# Substitutions in a nanobody against a 2Fe-2S ferredoxin-type protein

A helical proline offers a small nonpolar patch among the charged side chains of this site. The target is a 2Fe-2S ferredoxin-type domain-containing protein, and the binder is a nanobody.

Target sequence: MKIVVADRDGVAHELDAVEGWRVMEIVRAHGVKLGAECGGSSVCGECRVRVAPEWQNKLHEPRDEELDRLDEHLAGDDERLSCQLIFSEELNGLTLSLPDAA

Starting nanobody: QVQLVESGGGLVQAGGSLRLSCAASGFTVDNKLMYWYRQAPGKEREWVAAIISIYGTTEYADSVKGRFTISRDNAKNTVYLQMNSLKPEDTAVYYCYVLMRRSYWGQGTQVTVSA

This is the structural model for those sequences.
Amino acid sequence: MKIVVADRDGVAHELDAVEGWRVMEIVRAHGVKLGAECGGSSVCGECRVRVAPEWQNKLHEPRDEELDRLDEHLAGDDERLSCQLIFSEELNGLTLSLPDAA
Amino acid sequence: QVQLVESGGGLVQAGGSLRLSCAASGFTVDNKLMYWYRQAPGKEREWVAAIISIYGTTEYADSVKGRFTISRDNAKNTVYLQMNSLKPEDTAVYYCYVLMRRSYWGQGTQVTVSA
């Protein structure tokens, strides 16, 4: 199973994914930089990812805490915190990019 | 400034073929996530095809597998969609799309397939 990620240079990576892992953990485990100082806490917002259009309606709704962090970073409607996304078989092929660093 | 400009759309009879082009500027297509989407009247925009790796790995929606081929020409910085065995159901505006730090869409090109 995999996720597909465009890094901050726009370069595409196919990353092997493990069910039950946070998407942030999968990205970091492959050495793709998310944010220099975020430990996976939803309070920092450093784990923001942009979600490809065909995947946007397949994710669970964000909780209020996540929405607050996204608003603080002026995130677009297509962004999520990758630490809040748990990889499962239903997300096989999930396609993301890394937006501008805040 | 990232730009995507589609061309090659038009009117074609069922069973016919068209090749769409997406000329990119402001970035190089060779290692990016490049996509074709389409939107038929009264329907939501749907994914059609993608190139998802520097090695040219391609993926297709089930509705177009075996009929459509996505490709790229890095020297021309252009992505193509070869559409064969066209059906009236393929009638839509076709959009080129790239996923980088931001999402970028072309303006679209109309494809109309007559019975």

All structures and outcomes here are computed, with each effect coming from a comparison of predicted interfaces, not from measurement. Residues are numbered sequentially along each chain, without an antibody numbering scheme. Each candidate alters the incumbent, the best nanobody so far.

## K32I/E59D

Which is predicted to bind more strongly, K32I/E59D or the starting design? The starting design, by far, so it stays.

In CDR1, Lys32 rests against the target's Gly10, while CDR2's Glu59 grazes the target's Lys2. With a branched hydrocarbon and a shorter acid in their places, the binder cannot be docked reliably, and neither substitution can be singled out.

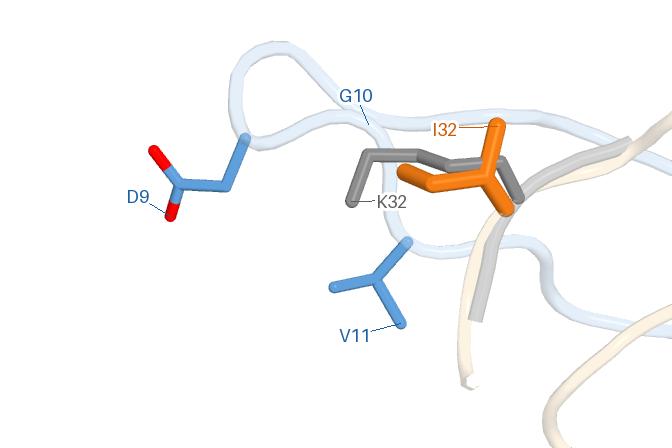
K32I beside the target's Asp9, Gly10 and Val11, with the old side chain gray, the new one orange and target residues blue. Dashes in these pictures mark polar contacts in a single prediction; only those that persist from model to model count as bonds in the text.

## Y35W

Is Y35W expected to enhance affinity, reduce it or leave it alone? It reduces predicted affinity and is dropped.

CDR1's Tyr35 only brushes the target's Glu54 and Thr95. Tryptophan meets Ala52 and Thr95 and hydrogen-bonds to Glu54. Elsewhere, the binder's Ile54 reaches target Ala12, but its Ile52 loses target Val4. The larger ring may shift the binder unfavorably despite its added contacts.

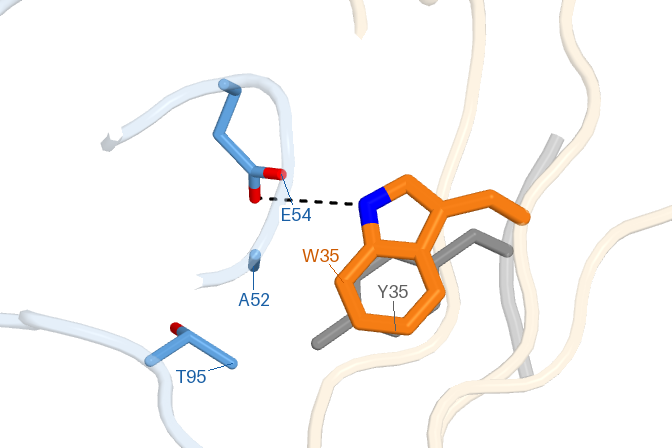
Y35W with the target's Ala52, Glu54 and Thr95.

## R102E

What does R102E do to the modelled interaction? It tightens it, and this candidate becomes the incumbent.

CDR3's Arg102 forms a salt bridge with the target's Asp100, whereas glutamate puts a like charge near that acid. These contacts do not explain the gain, though the target's nearby Arg50 might offer compensation.

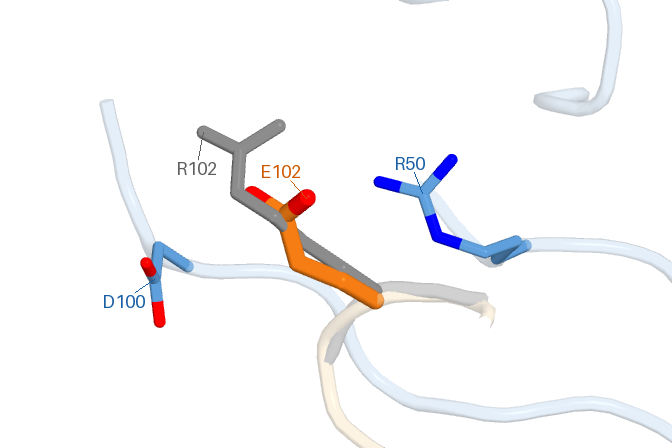
R102E with the target's Arg50 and Asp100.

## Y35L/S103F

Does Y35L/S103F weaken or strengthen predicted binding? It weakens it greatly, and the incumbent stays.

Tyr35 skims the target's Glu54 and Thr95, and CDR3's Ser103 skims its Arg50 and Asp78. The candidate's placement is uncertain. Hydrophobic replacements may suit these polar surroundings poorly, but their effects cannot be separated.

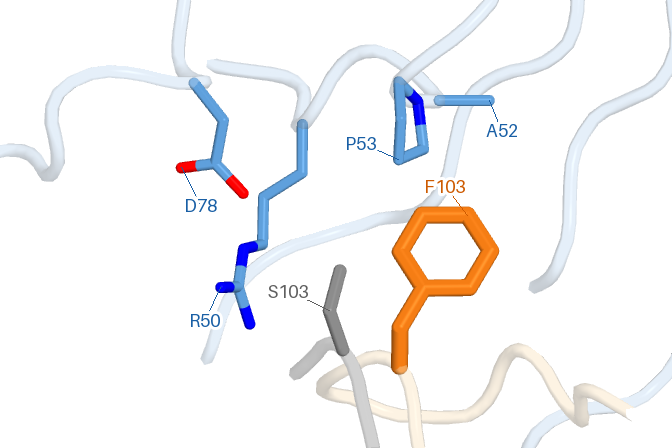
S103F with the target's Arg50, Ala52, Pro53 and Asp78.

## T57H/E59W

How does T57H/E59W rank against the incumbent? It is predicted to bind far less strongly and is discarded.

In the incumbent's CDR2, Thr57 grazes the target's Glu14, and Glu59 now forms a salt bridge with the target's Lys2. No dependable complex emerges with the two rings. Tryptophan cannot supply that charge pair, although histidine may also contribute to the loss.

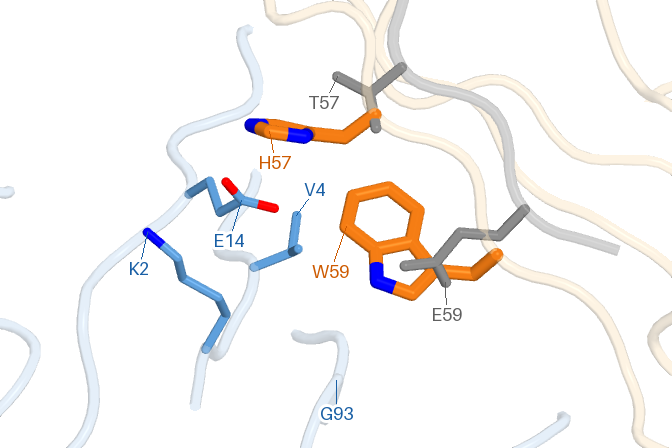
T57H/E59W with the target's Lys2, Val4 and Glu14.

## S53G/Y97F

Is S53G/Y97F favorable, unfavorable or neutral for affinity? It is predicted to be favorable, and both substitutions are carried forward.

CDR2's Ser53 lies against the target's Glu14, while glycine merely brushes Ala12. The binder's Thr57 now contacts and hydrogen-bonds to Glu14, perhaps given room by the smaller residue. In CDR3, Phe97 covers the target's Pro53 as tyrosine does, so that contact needs no hydroxyl. The gain belongs to the pair.

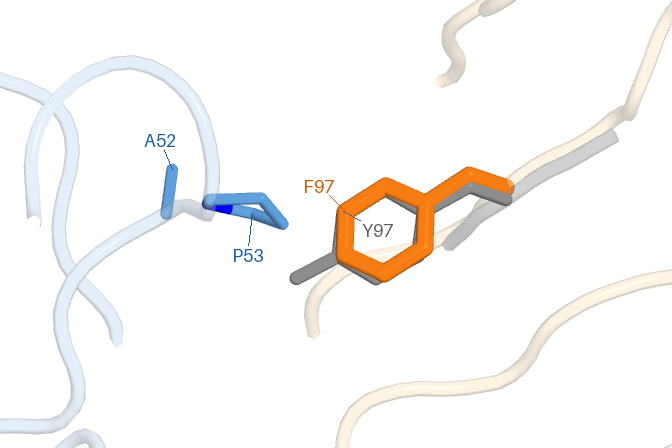
Y97F with the target's Ala52 and Pro53.

## L33Y/S103T

What happens to the modelled interaction with L33Y/S103T? It loosens sharply, so the incumbent stands.

CDR1's Leu33 sits against the target's Val4, Ala6, Ala12 and Thr95, a largely nonpolar surface, while Ser103 has only glancing contacts. Both replacements add bulk, but without a trustworthy docked structure, crowding is only a guess.

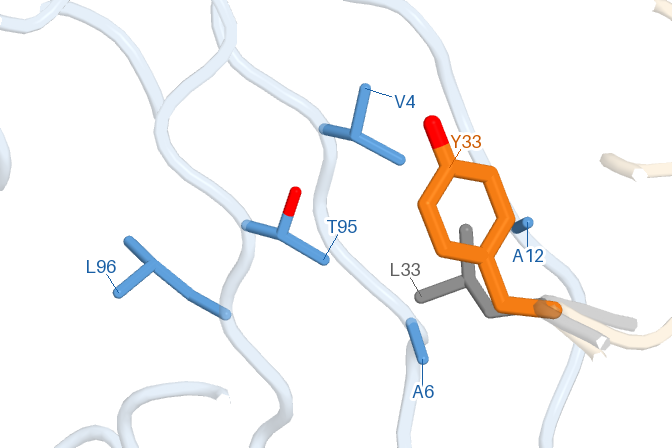
L33Y with the target's Val4, Ala6, Ala12 and Thr95.

## N31S/E59A

Is binding expected to be stronger or weaker with N31S/E59A? It is much weaker in the prediction, and the pair is rejected.

CDR1's Asn31 leans on the target's Val11 and shares a backbone hydrogen bond with its Ala12. Serine could in principle keep that bond, but alanine cannot keep Glu59's salt bridge to target Lys2. The resulting pose is too uncertain to show which change matters.

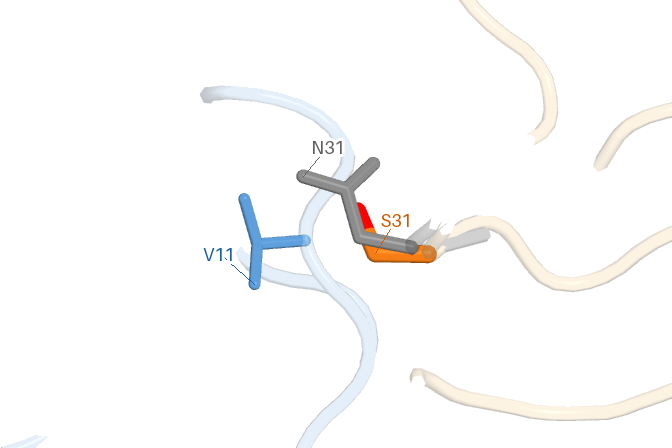
N31S with the target's Val11.

## G53N/T57K

Which should bind more strongly, G53N/T57K or the incumbent? The prediction favors the incumbent, which stays.

Gly53 grazes the target's Ala12, whereas asparagine hydrogen-bonds to its Glu14. Lysine trades Thr57's hydrogen bond with Glu14 for a salt bridge, but also approaches the target's positive Lys2. Repulsion, or the loss of glycine's flexibility, may outweigh the new bonds.

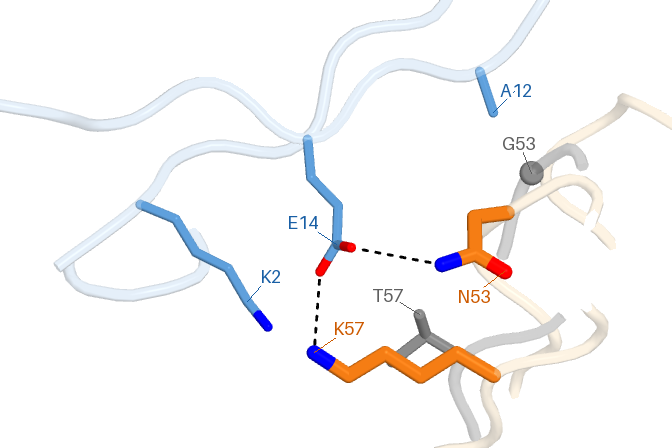
G53N/T57K with the target's Lys2, Ala12 and Glu14.

## S103I

Does S103I count as affinity-enhancing, affinity-reducing or neutral? It is about neutral in the model and is not kept.

Serine brushes the target's Arg50 and Asp78, while isoleucine settles against Arg50 and Pro53. The binder's Tyr35 gains a hydrogen bond to target Glu54. However, its Leu33 loses target Ala6 and Ala12, and its Leu99 loses target Ala52. Gains and losses appear to cancel.

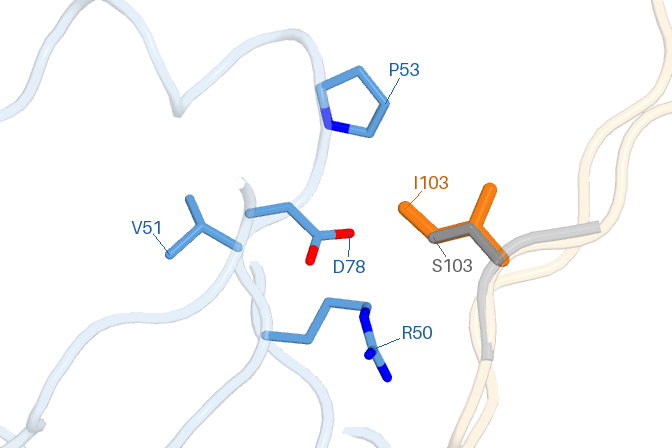
S103I with the target's Arg50, Pro53 and Asp78.

## K32Y/E102G

How does K32Y/E102G affect the predicted interaction? It loosens it severely, leaving the incumbent in place.

Lys32 contacts the target's Gly10, and Glu102 lightly touches its Arg50. The substitutions put a ring in CDR1 and make CDR3 more flexible. The model finds no convincing arrangement, and these modest contacts do not explain so large a loss.

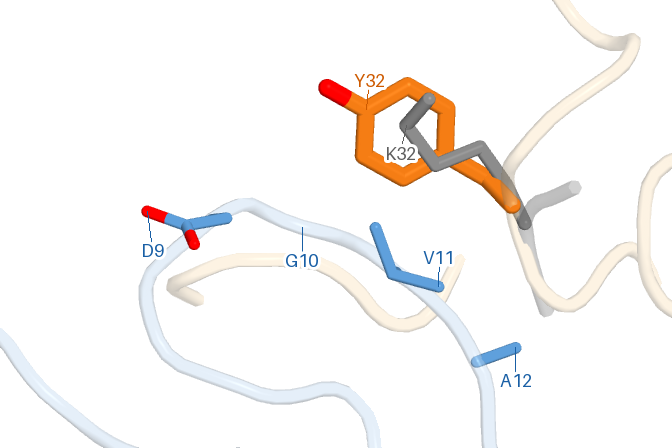
K32Y with the target's Asp9, Gly10, Val11 and Ala12.

## I52R/M100S

Does I52R/M100S strengthen or weaken modelled binding? It weakens it greatly, and neither substitution is kept.

CDR2's Ile52 rests on the target's Val4 and Glu14. CDR3's Met100 touches the target's Gly10 and hydrogen-bonds through its backbone to Ser97. Docking becomes unreliable, plausibly because charged and polar side chains replace nonpolar contacts in both loops.

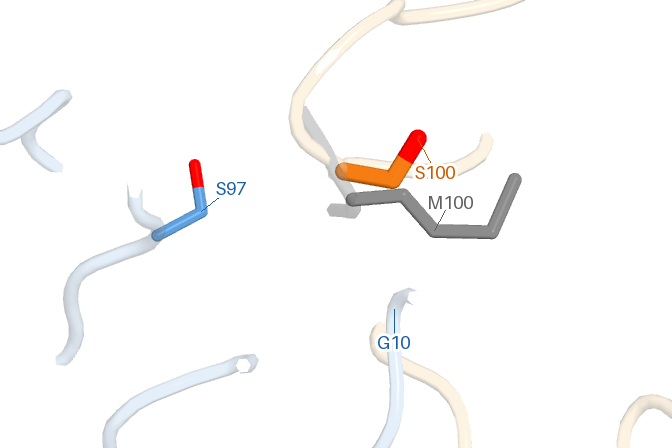
M100S with the target's Gly10 and Ser97.

## L33Y/Y35S

Where does L33Y/Y35S rank beside the incumbent? It is predicted to bind more strongly and becomes the new incumbent.

Tyr33 gives up leucine's contacts with the target's Val4, Ala6 and Ala12, keeps Thr95 and hydrogen-bonds to Glu54. Ser35 makes no lasting target contact, where tyrosine made faint ones. The framework's Tyr37 gains packing against target Glu54, while the binder's Leu99 loses target Ala52.

Because L33Y fares badly alongside S103T, with Tyr35 still present, shrinking position 35 may make room for the new ring. Neither change is tested alone.

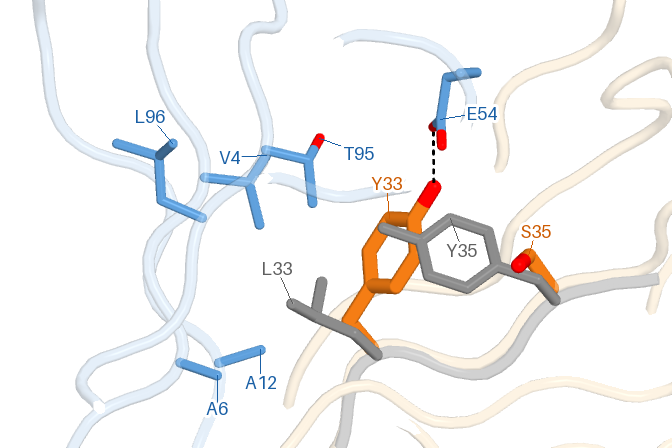
L33Y/Y35S with the target's Val4, Ala6, Ala12, Glu54 and Thr95.

## F97V/L99D

Should F97V/L99D raise affinity, lower it or have no effect? Predicted affinity falls steeply, and the incumbent remains.

Phe97 covers the target's Pro53, and Leu99, also in CDR3, nestles against the target's Arg50, Thr95, Leu96 and Ser97. The candidate has no credible pose. Valine offers less surface than a ring, and aspartate is costly to bury, so either could be responsible.

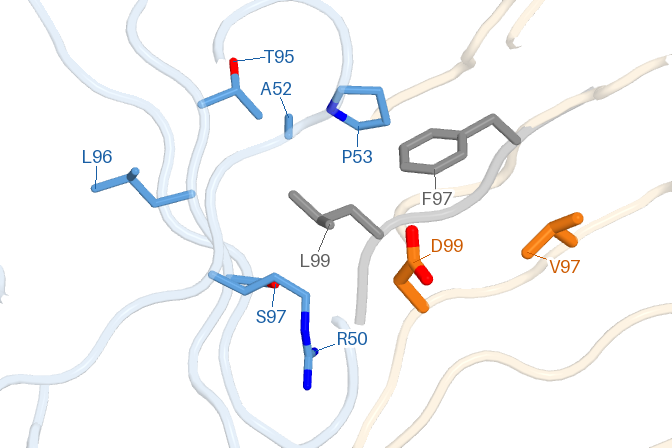
F97V/L99D with the target's Arg50, Pro53, Thr95, Leu96 and Ser97.

## E102R

What does E102R do to the computed interaction? Nothing notable, so the incumbent keeps glutamate.

Here Glu102 forms a salt bridge with the target's Arg50. Arginine only grazes Arg50 and Asp100, while the binder's Arg101 gains contact with target Asp100. The earlier advantage of glutamate therefore seems to depend on the rest of the design.

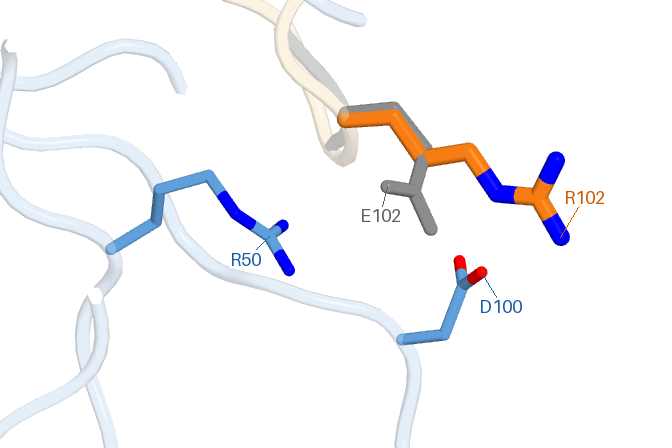
E102R with the target's Arg50 and Asp100.

## T57I/L99A

Will T57I/L99A weaken or strengthen binding in the model? It weakens it substantially and is set aside.

Ile57 still touches the target's Glu14 but lacks threonine's hydrogen bond. Ala99 trades leucine's close fit against the target's Arg50 and Thr95 to Ser97 for faint contacts with Ala6, Gly10 and Ser97. The binder's Arg101 gains contact with target Asp100. Lost leucine packing is a plausible cause, though it is not isolated.

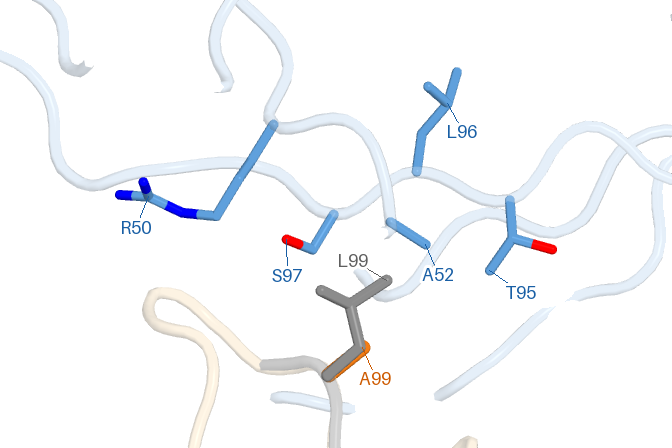
L99A with the target's Arg50, Thr95, Leu96 and Ser97.

## T57E

Which is expected to bind more strongly, T57E or the incumbent? They look equivalent, and threonine stays.

Glutamate keeps contact with the target's Glu14 but replaces the hydrogen bond with a like-charge encounter. The binder's Arg101 gains target Pro99, and its Glu102 loses the salt bridge to target Arg50. Thr57's hydrogen bond thus appears dispensable, which casts more suspicion on L99A in the previous candidate.

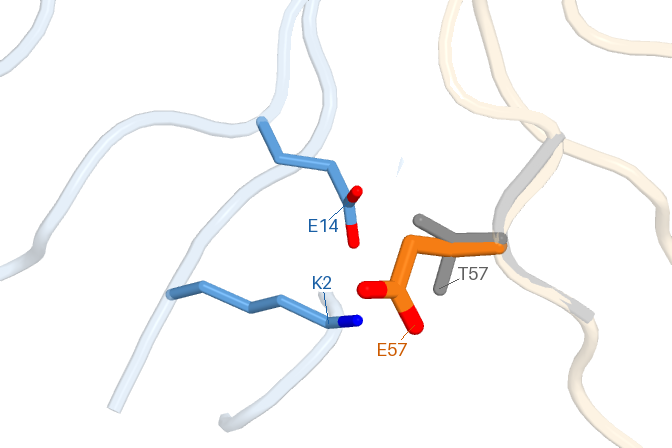
T57E with the target's Lys2 and Glu14.

## What the predictions favor

The best design carries L33Y/Y35S/S53G/Y97F/R102E. Its interface is modelled with confidence, and it is predicted to bind far more strongly than the starting nanobody.

Final nanobody: QVQLVESGGGLVQAGGSLRLSCAASGFTVDNKYMSWYRQAPGKEREWVAAIIGIYGTTEYADSVKGRFTISRDNAKNTVYLQMNSLKPEDTAVYYCFVLMRESYWGQGTQVTVSA

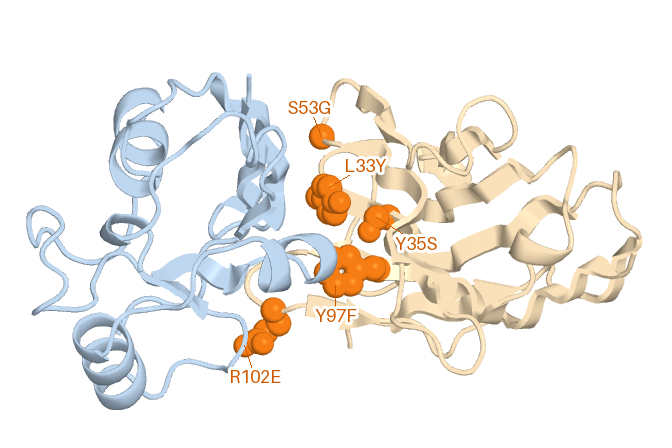
The final complex, with the target pale blue, the binder pale orange and side chains that differ from the start as orange spheres.

The predictions favor aromatic cover for the target's Pro53, supplied by the binder's Phe97 and Trp105. The target's Glu54 takes hydrogen bonds from binder Tyr33 and Tyr37, with Trp47 alongside and a small residue at binder position 35. The binder's Leu99, Met100 and Ile52 provide nonpolar bulk against the target's strands, while its Asn31 holds the backbone of target Ala12.

The favored charge pairs join binder Glu59 to target Lys2 and binder Arg101 to target Asp100. Every candidate replacing Glu59 or Leu99 fares far worse, though always with a second substitution. Binder positions 57, 102 and 103 each tolerate a single change.

The models argue against tryptophan at binder position 35 and, less directly, against shrinking or charging the nonpolar anchors. An added hydrogen bond or salt bridge does not by itself make a better predicted binder.